The target was holo-ACP synthase from Paenibacillus, the enzyme that attaches a phosphopantetheine arm to acyl carrier protein.

Target sequence, possibly a single domain: MIGVGTDIVNFSHLRAITLVQEDPFIQKTYTPNEIAQAISRPEPFYYYVTRFAGKEAVFKSLAISGEGVSLKEIEILNDAEGRPNVILHGEIAKRVLQSSCAQVKISLSYDTDYAVAFAIAADGRSI

Starting design, a helical minibinder of 83 residues: PTEADRLEEQLYEIEARLERNPRDPEAIADLERIDALLQARLDDPAFVNPEGNERSRVTILGGFADRLLKMVREAEEAARAAQ

Predicted structure:
Amino acid sequence: MIGVGTDIVNFSHLRAITLVQEDPFIQKTYTPNEIAQAISRPEPFYYYVTRFAGKEAVFKSLAISGEGVSLKEIEILNDAEGRPNVILHGEIAKRVLQSSCAQVKISLSYDTDYAVAFAIAADGRSI
Amino acid sequence: PTEADRLEEQLYEIEARLERNPRDPEAIADLERIDALLQARLDDPAFVNPEGNERSRVTILGGFADRLLKMVREAEEAARAAQ
């Protein structure tokens, strides 16, 4: 295990963000694949906010500099069984290749007013 | 109140000013200053893993600022097209 990260997002703090596809926050923060999964759901809101919390938790678990990186570089997609999987891109992927990190595992949840995420960055020897 | 709480309040005040006049030069200048402050916080190496949700708050406020900047750009394009 290399690191852990957690994040909690109060939905009241998202009031200024429209959370629709054309919103600059959505375009800057989520990949096209993530947007496609979000809009296929009955309530895209919960998909977006849990992934936002997830991206922040993953970032914290990696213990890397935030300079010059974007949360769009942390892609969280559901597999065929509905489980979230993390894919790293861009500058974050480059910095992680210089570490012993082999994979990142996450868990996402939400309730009435909050989304929560937990992330573990792991090396290949800890399984 | 936290820095994020104060910046959020200022962005809501700027939003109200831009809704009345999206070409208000003082509101645009204030918006650009806050946007730069938010980006500088995210780039600060000391702000990588703060306790609590402050990084998430600053990231979301950056999104709010970006939405307002889009409103300003669209108003500027509309004004140029009308000339």

The site combined the target's nonpolar L14, I17, F25, F52 and F59 with its polar D7, H13, K28, E56 and K60, and included a loop from A63 to E67. The binder met it mainly through helix 3 and the preceding loop. All structures and binding effects were computed rather than measured. Each variant was built on the current lead, initially the starting design, and its replacements were kept only if predicted binding improved.

The first variant combined P50K, R55E and K70E. Loop residue P50 had no stable contact. In helix 3, R55 formed a salt bridge with target E56 and lay against target F59, while K70 rested on target P24. Predicted affinity was far lower, and no reliable complex emerged. Placing a negative charge beside target E56 was a likely cause, although that replacement was not isolated.

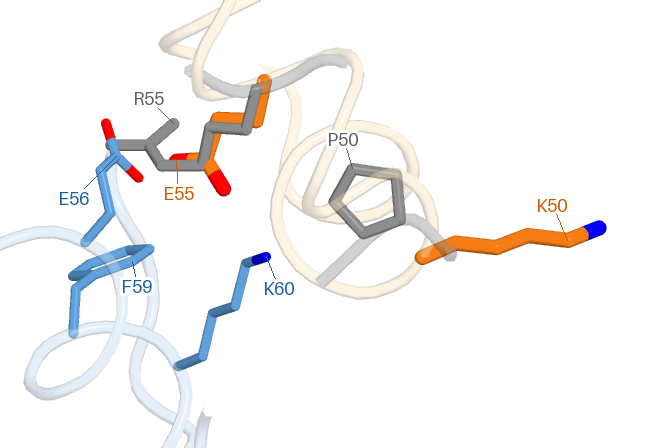
R55E and P50K laid onto the lead's pose near target E56, F59 and K60, with old side chains gray, new ones orange and target residues blue. Only one of the repeated predictions is pictured each time, with dashes for its possible hydrogen bonds; the text goes by what most predictions agree on, which may be fewer bonds.

Next came V48Y in the loop, with R57H and R67Y in helix 3. V48 had touched target F59, while R57 and R67 hydrogen-bonded to target H13 and the target A16 backbone, respectively. The combination worsened predicted binding. Y48 gained hydrogen bonds along target S65 to E67 and H57 stayed against target H13, but both arginines' hydrogen bonds disappeared, perhaps outweighing the gain.

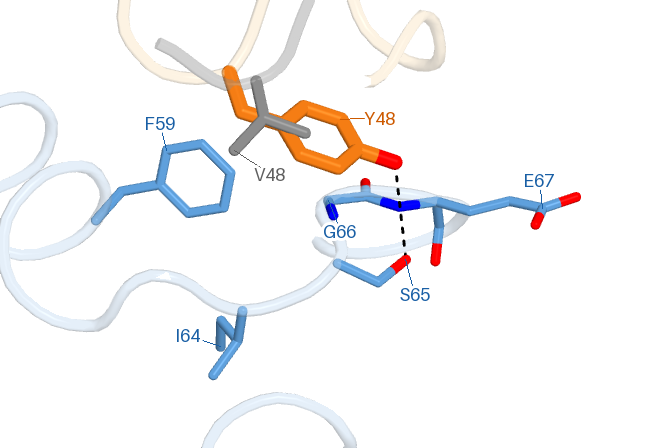
V48Y beside target F59 and I64 to E67.

N53I, R55E and T59N altered a loop residue that grazed target D7, I8 and H13, the salt-bridging arginine, and a helix 3 threonine that touched target F52 and hydrogen-bonded to target E56. Adding them was expected to make binding much weaker. The binder could not be placed reliably, plausibly because two partners of target E56 had changed at once.

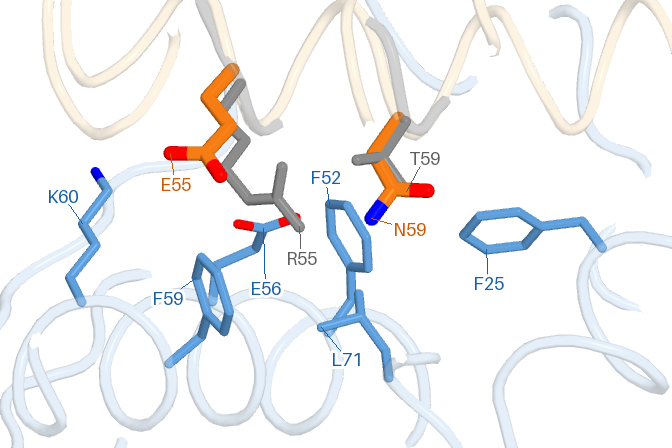
T59N and R55E laid onto the lead's pose near target F52, E56 and F59.

N53S was then joined by G63Y and F64H in helix 3, where G63 scarcely reached target I17 and F25, and F64 covered target A16. The variant was predicted to be affinity-lowering. Y63 met target F25 and K28 and hydrogen-bonded to target T29, but binder K70 left target P24. H64 still covered target A16, though its more polar ring may have suited that methyl group less well.

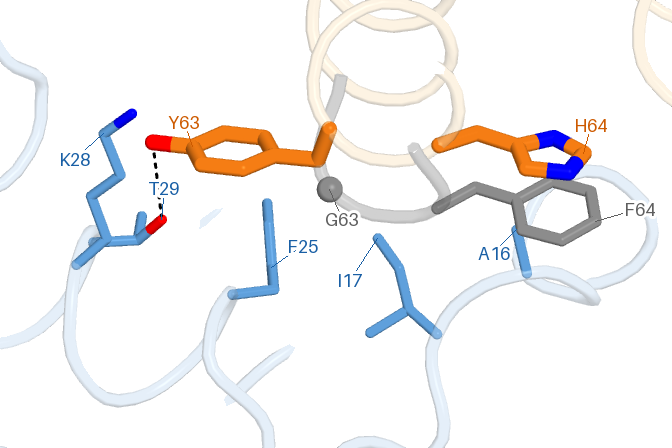
G63Y and F64H with target A16, I17, F25, K28 and T29.

N53D alone put a charge at the loop position that grazed target D7, I8 and H13. Predicted affinity was similar to the current lead's. D53 remained peripheral, and the loss of binder S56's hydrogen bond to target D7 apparently cost little.

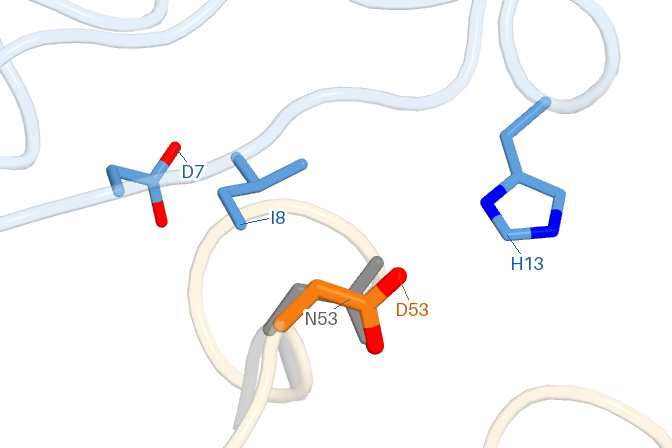
N53D near target D7, I8 and H13.

L42Y changed a helix 2 residue that brushed target G66, and I60L a helix 3 residue seated on target L14, I17 and F52. The pair left modelled binding about the same. Y42 hydrogen-bonded to the target V69 backbone, and L60 settled against target H13, L14, F25 and F52, suggesting an exchange of comparable nonpolar contacts.

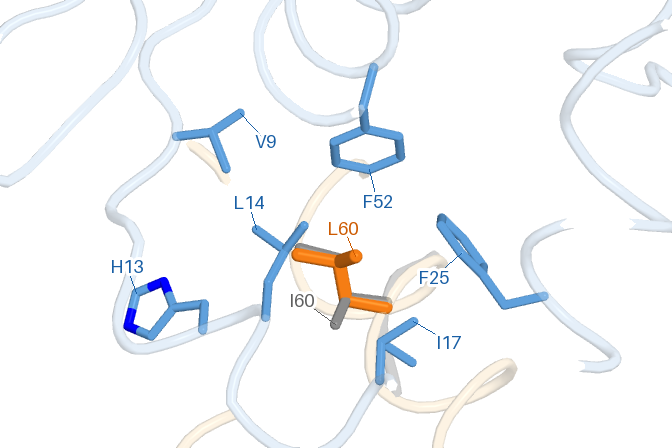
I60L among target H13, L14, I17, F25 and F52.

R57S shortened the side chain that lay against target H13 and hydrogen-bonded to it. This was expected to make binding weaker. Serine hardly reached the histidine, and a new contact there from binder I60 apparently did not compensate.

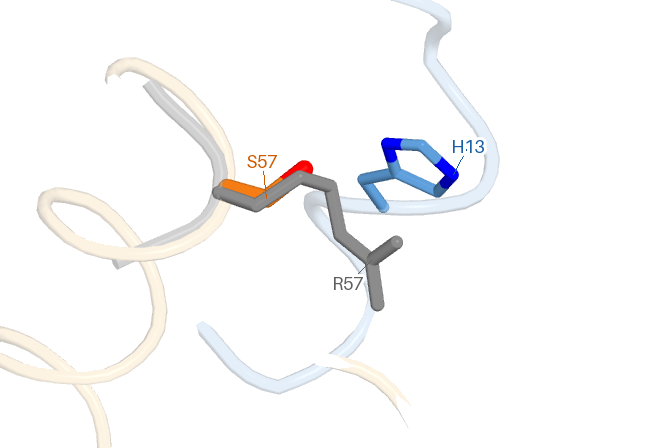
R57S beside target H13.

N53T, R57K and R67L changed the peripheral loop position and the two arginines bonded to target H13 and A16. The variant was computed to be strongly affinity-lowering. Without a dependable pose the cause was uncertain, though leucine's side chain could not have supplied R67's hydrogen bond.

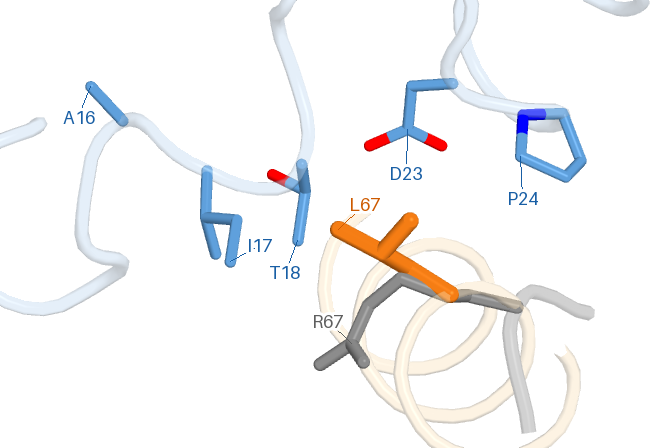
R67L near target A16, I17, D23 and P24.

R57Y put an aromatic ring in place of the arginine bonded to target H13. Predicted affinity was higher, and this variant became the current lead. Y57 lay against the histidine without a hydrogen bond, and binder I60 touched it too. Since the serine variant had also gained that I60 contact, the broad tyrosine ring was the likelier source of the benefit.

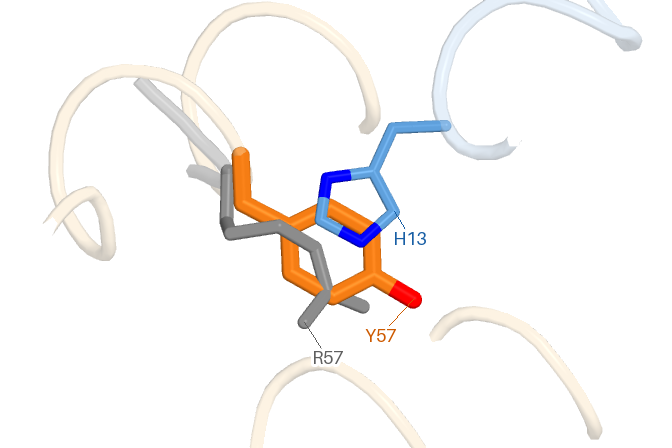
R57Y beside target H13.

N49D changed a loop residue resting on target K60, while G63F enlarged the glycine near target I17 and F25. Together they greatly worsened predicted binding. F63 reached target P24, F25 and K28, and D49 made a backbone hydrogen bond to target K60, but binder V48, I60 and K70 lost contact with target F59, F25 and P24, respectively. The new contacts seemed to come at the expense of the existing fit.

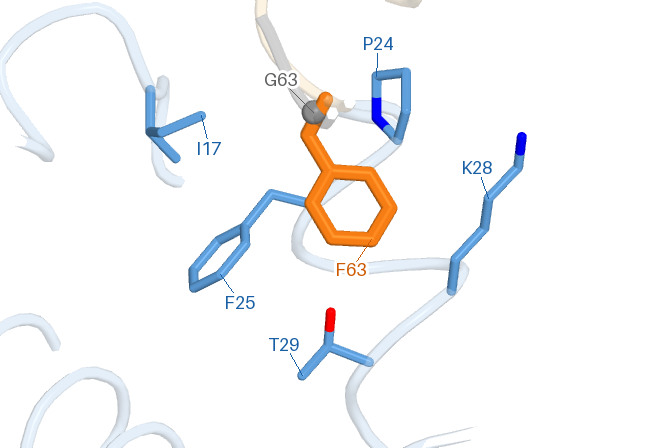
G63F with target I17, P24, F25 and K28.

G63F was tried again with D43N and F47Y. D43, in helix 2, had only skimmed target G68, and loop residue F47 had no lasting contact. Adding the three was expected to make binding tighter, and all were carried forward. The binder shifted, so that N43 hydrogen-bonded along target S65 to E67, P45 met target I64 and S65, and Y47 lay on target K60. F63 again covered target P24, F25 and K28. Its value probably depended on its companions and the new pose, and no single replacement could be credited.

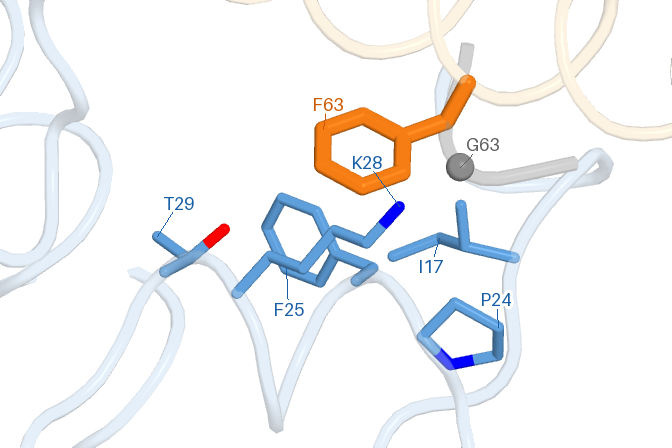
G63F near target P24, F25, K28 and T29.

F64Y added one hydroxyl to the ring covering target A16. It was predicted to be strongly affinity-lowering. Y64 kept that contact, but binder N43 lost its hydrogen bonds to the target loop, while others formed elsewhere. The hydroxyl may have nudged the binder out of register, a cost paid far from the replacement itself.

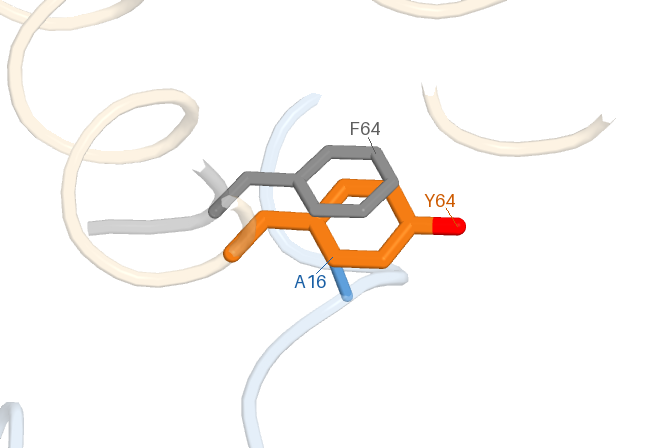
F64Y beside target A16.

E8L and R55E replaced two salt-bridging residues, E8 of helix 1 paired with target R15 and R55 paired with target E56. Predicted affinity was far lower, with no trustworthy pose. Every variant containing R55E had behaved this way, consistent with charge repulsion, although losing E8 could also have mattered.

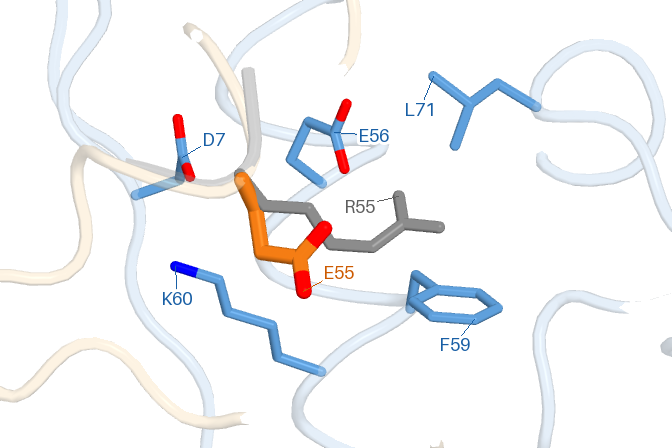
R55E laid onto the lead's pose near target D7, E56, F59 and K60.

N43Y, P45W and T59F put aromatic groups at two positions holding target I64 to E67 and at the threonine bonded to target E56. They worsened modelled binding. In a shifted pose, Y43 had no stable partner, W45 moved to target F59 and K60, and the binder's new F59 met target F25, F52 and L71. The added packing probably failed to repay the lost hydrogen bonds.

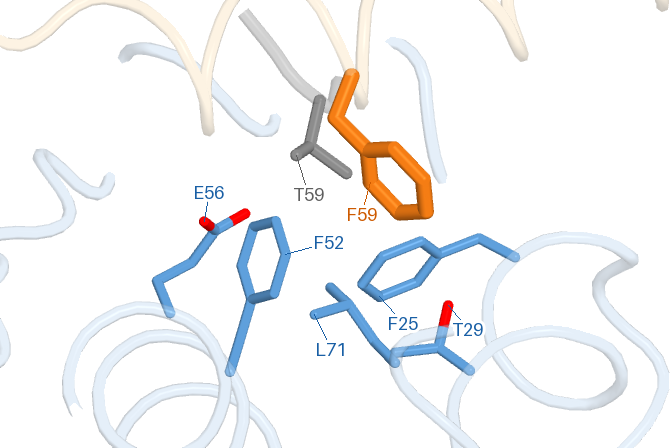
T59F among target F25, F52, E56 and L71.

P1M and N53D changed the first residue and a loop residue, neither consistently touching the target. Adding them was expected to make binding tighter, and both entered the current lead. Neither new residue formed a stable contact, so the interface did not explain the gain. N53D alone had been neutral, but on an earlier lead, leaving the credit unresolved.

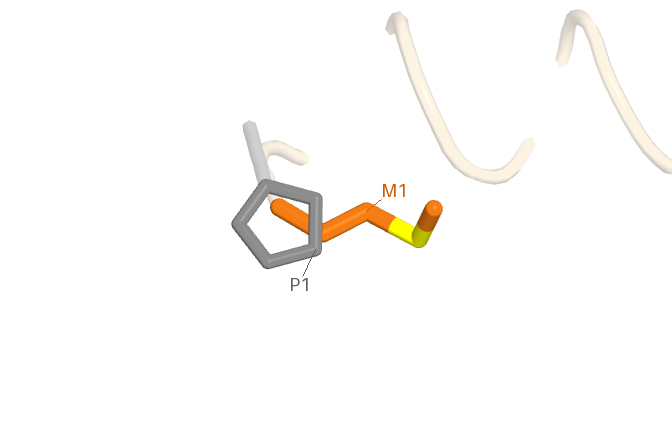
P1M, with no target residue close enough to draw.

P45M and E54Y both lay in the loop before helix 3. P45 had rested on target I64 and S65, while E54 touched target D7 and I8 and formed a salt bridge with target K60. The variant was computed to be affinity-lowering. M45 met target A63 and I64, and Y54 met target I8, N10 and H13, but target K60 lost both the salt bridge and its contact with binder Y47. Those losses may have outweighed removing a like charge near target D7.

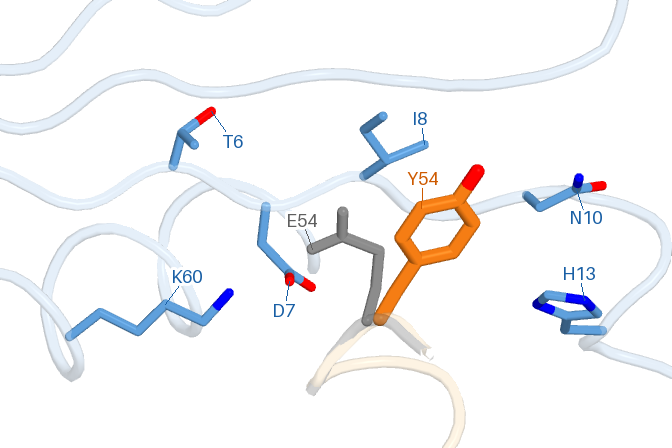
E54Y near target D7, I8, N10, H13 and K60.

E8D and Y12D altered helix 1, where E8 paired with target R15 and Y12 brushed target R15 and A16, while E54I replaced the partner of target K60. Predicted affinity was far lower. No reliable complex could be inspected, but disturbing two salt bridges was a plausible cause.

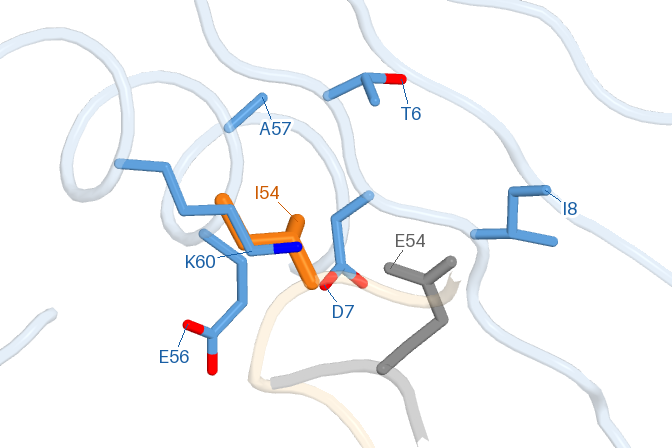
E54I laid onto the lead's pose near target D7, I8 and K60.

D5L, N43H and R55Y changed a helix 1 residue grazing target H13, the asparagine bonded to target S65 to E67, and the arginine paired with target E56. They greatly worsened predicted binding and left the pose uncertain. Tyrosine, like glutamate, could not supply the positive charge at position 55, which may again have been important.

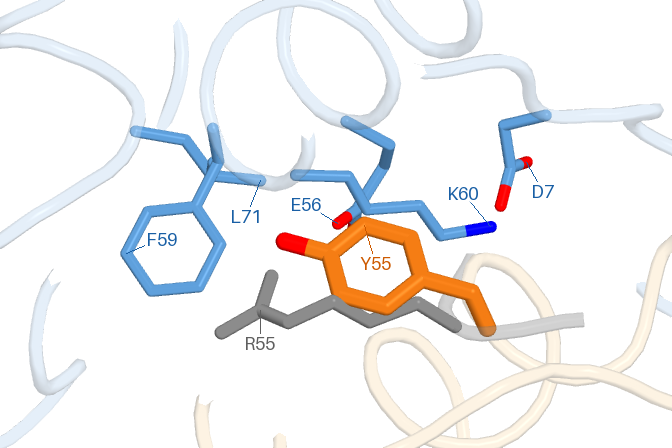
R55Y laid onto the lead's pose near target D7, E56, F59 and K60.

E3R in helix 1 and N49D in the loop changed residues with no persistent contact in the current lead. Adding them was expected to make little difference to binding, and they were not kept. Neither new residue engaged the target. Position 49 no longer rested on target K60, which may explain why aspartate was tolerated here.

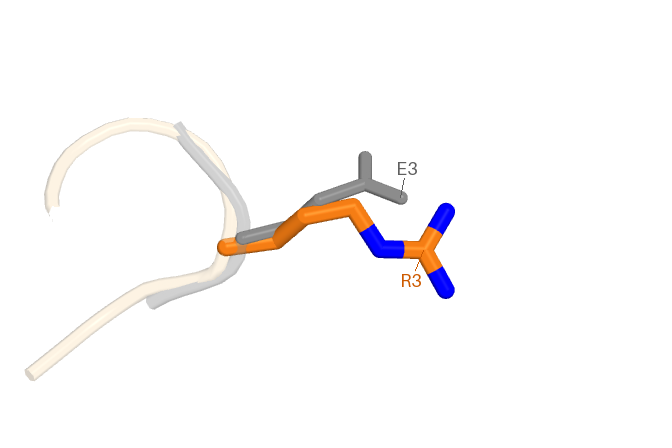
E3R, with no target residue close enough to draw.

The best design carried P1M, D43N, F47Y, N53D, R57Y and G63F. It had a confidently modelled interface and was predicted to bind far better than the starting design.

Final sequence: MTEADRLEEQLYEIEARLERNPRDPEAIADLERIDALLQARLNDPAYVNPEGDERSYVTILGFFADRLLKMVREAEEAARAAQ

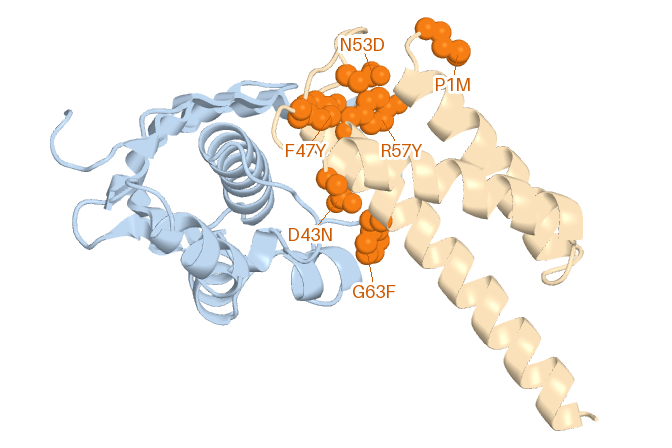
The final complex, with the target pale blue, the binder pale orange and side chains that differ from the start as orange spheres.

The predictions favored a binder whose helix 3 presented nonpolar side chains, with I60 on target L14, I17, F25 and F52, F64 on target A16, and a broad ring, Y57, against target H13. Polar partners surrounded this face: R55 and T59 for target E56, S56 for target D7, R67 for the target A16 backbone, and the acidic E8, E54 and D66 for target R15, K60 and K28, respectively. F63 over target I17, P24 and F25 was favored only alongside N43 and Y47, in a pose where N43 and P45 held the target's I64 to E67 segment. The predictions argued directly against serine at binder position 57 and tyrosine at 64. Less directly, through combined replacements, they argued against removing the charges at 54 and 55 or trading the hydrogen bonds at 43, 59 and 67 for nonpolar bulk.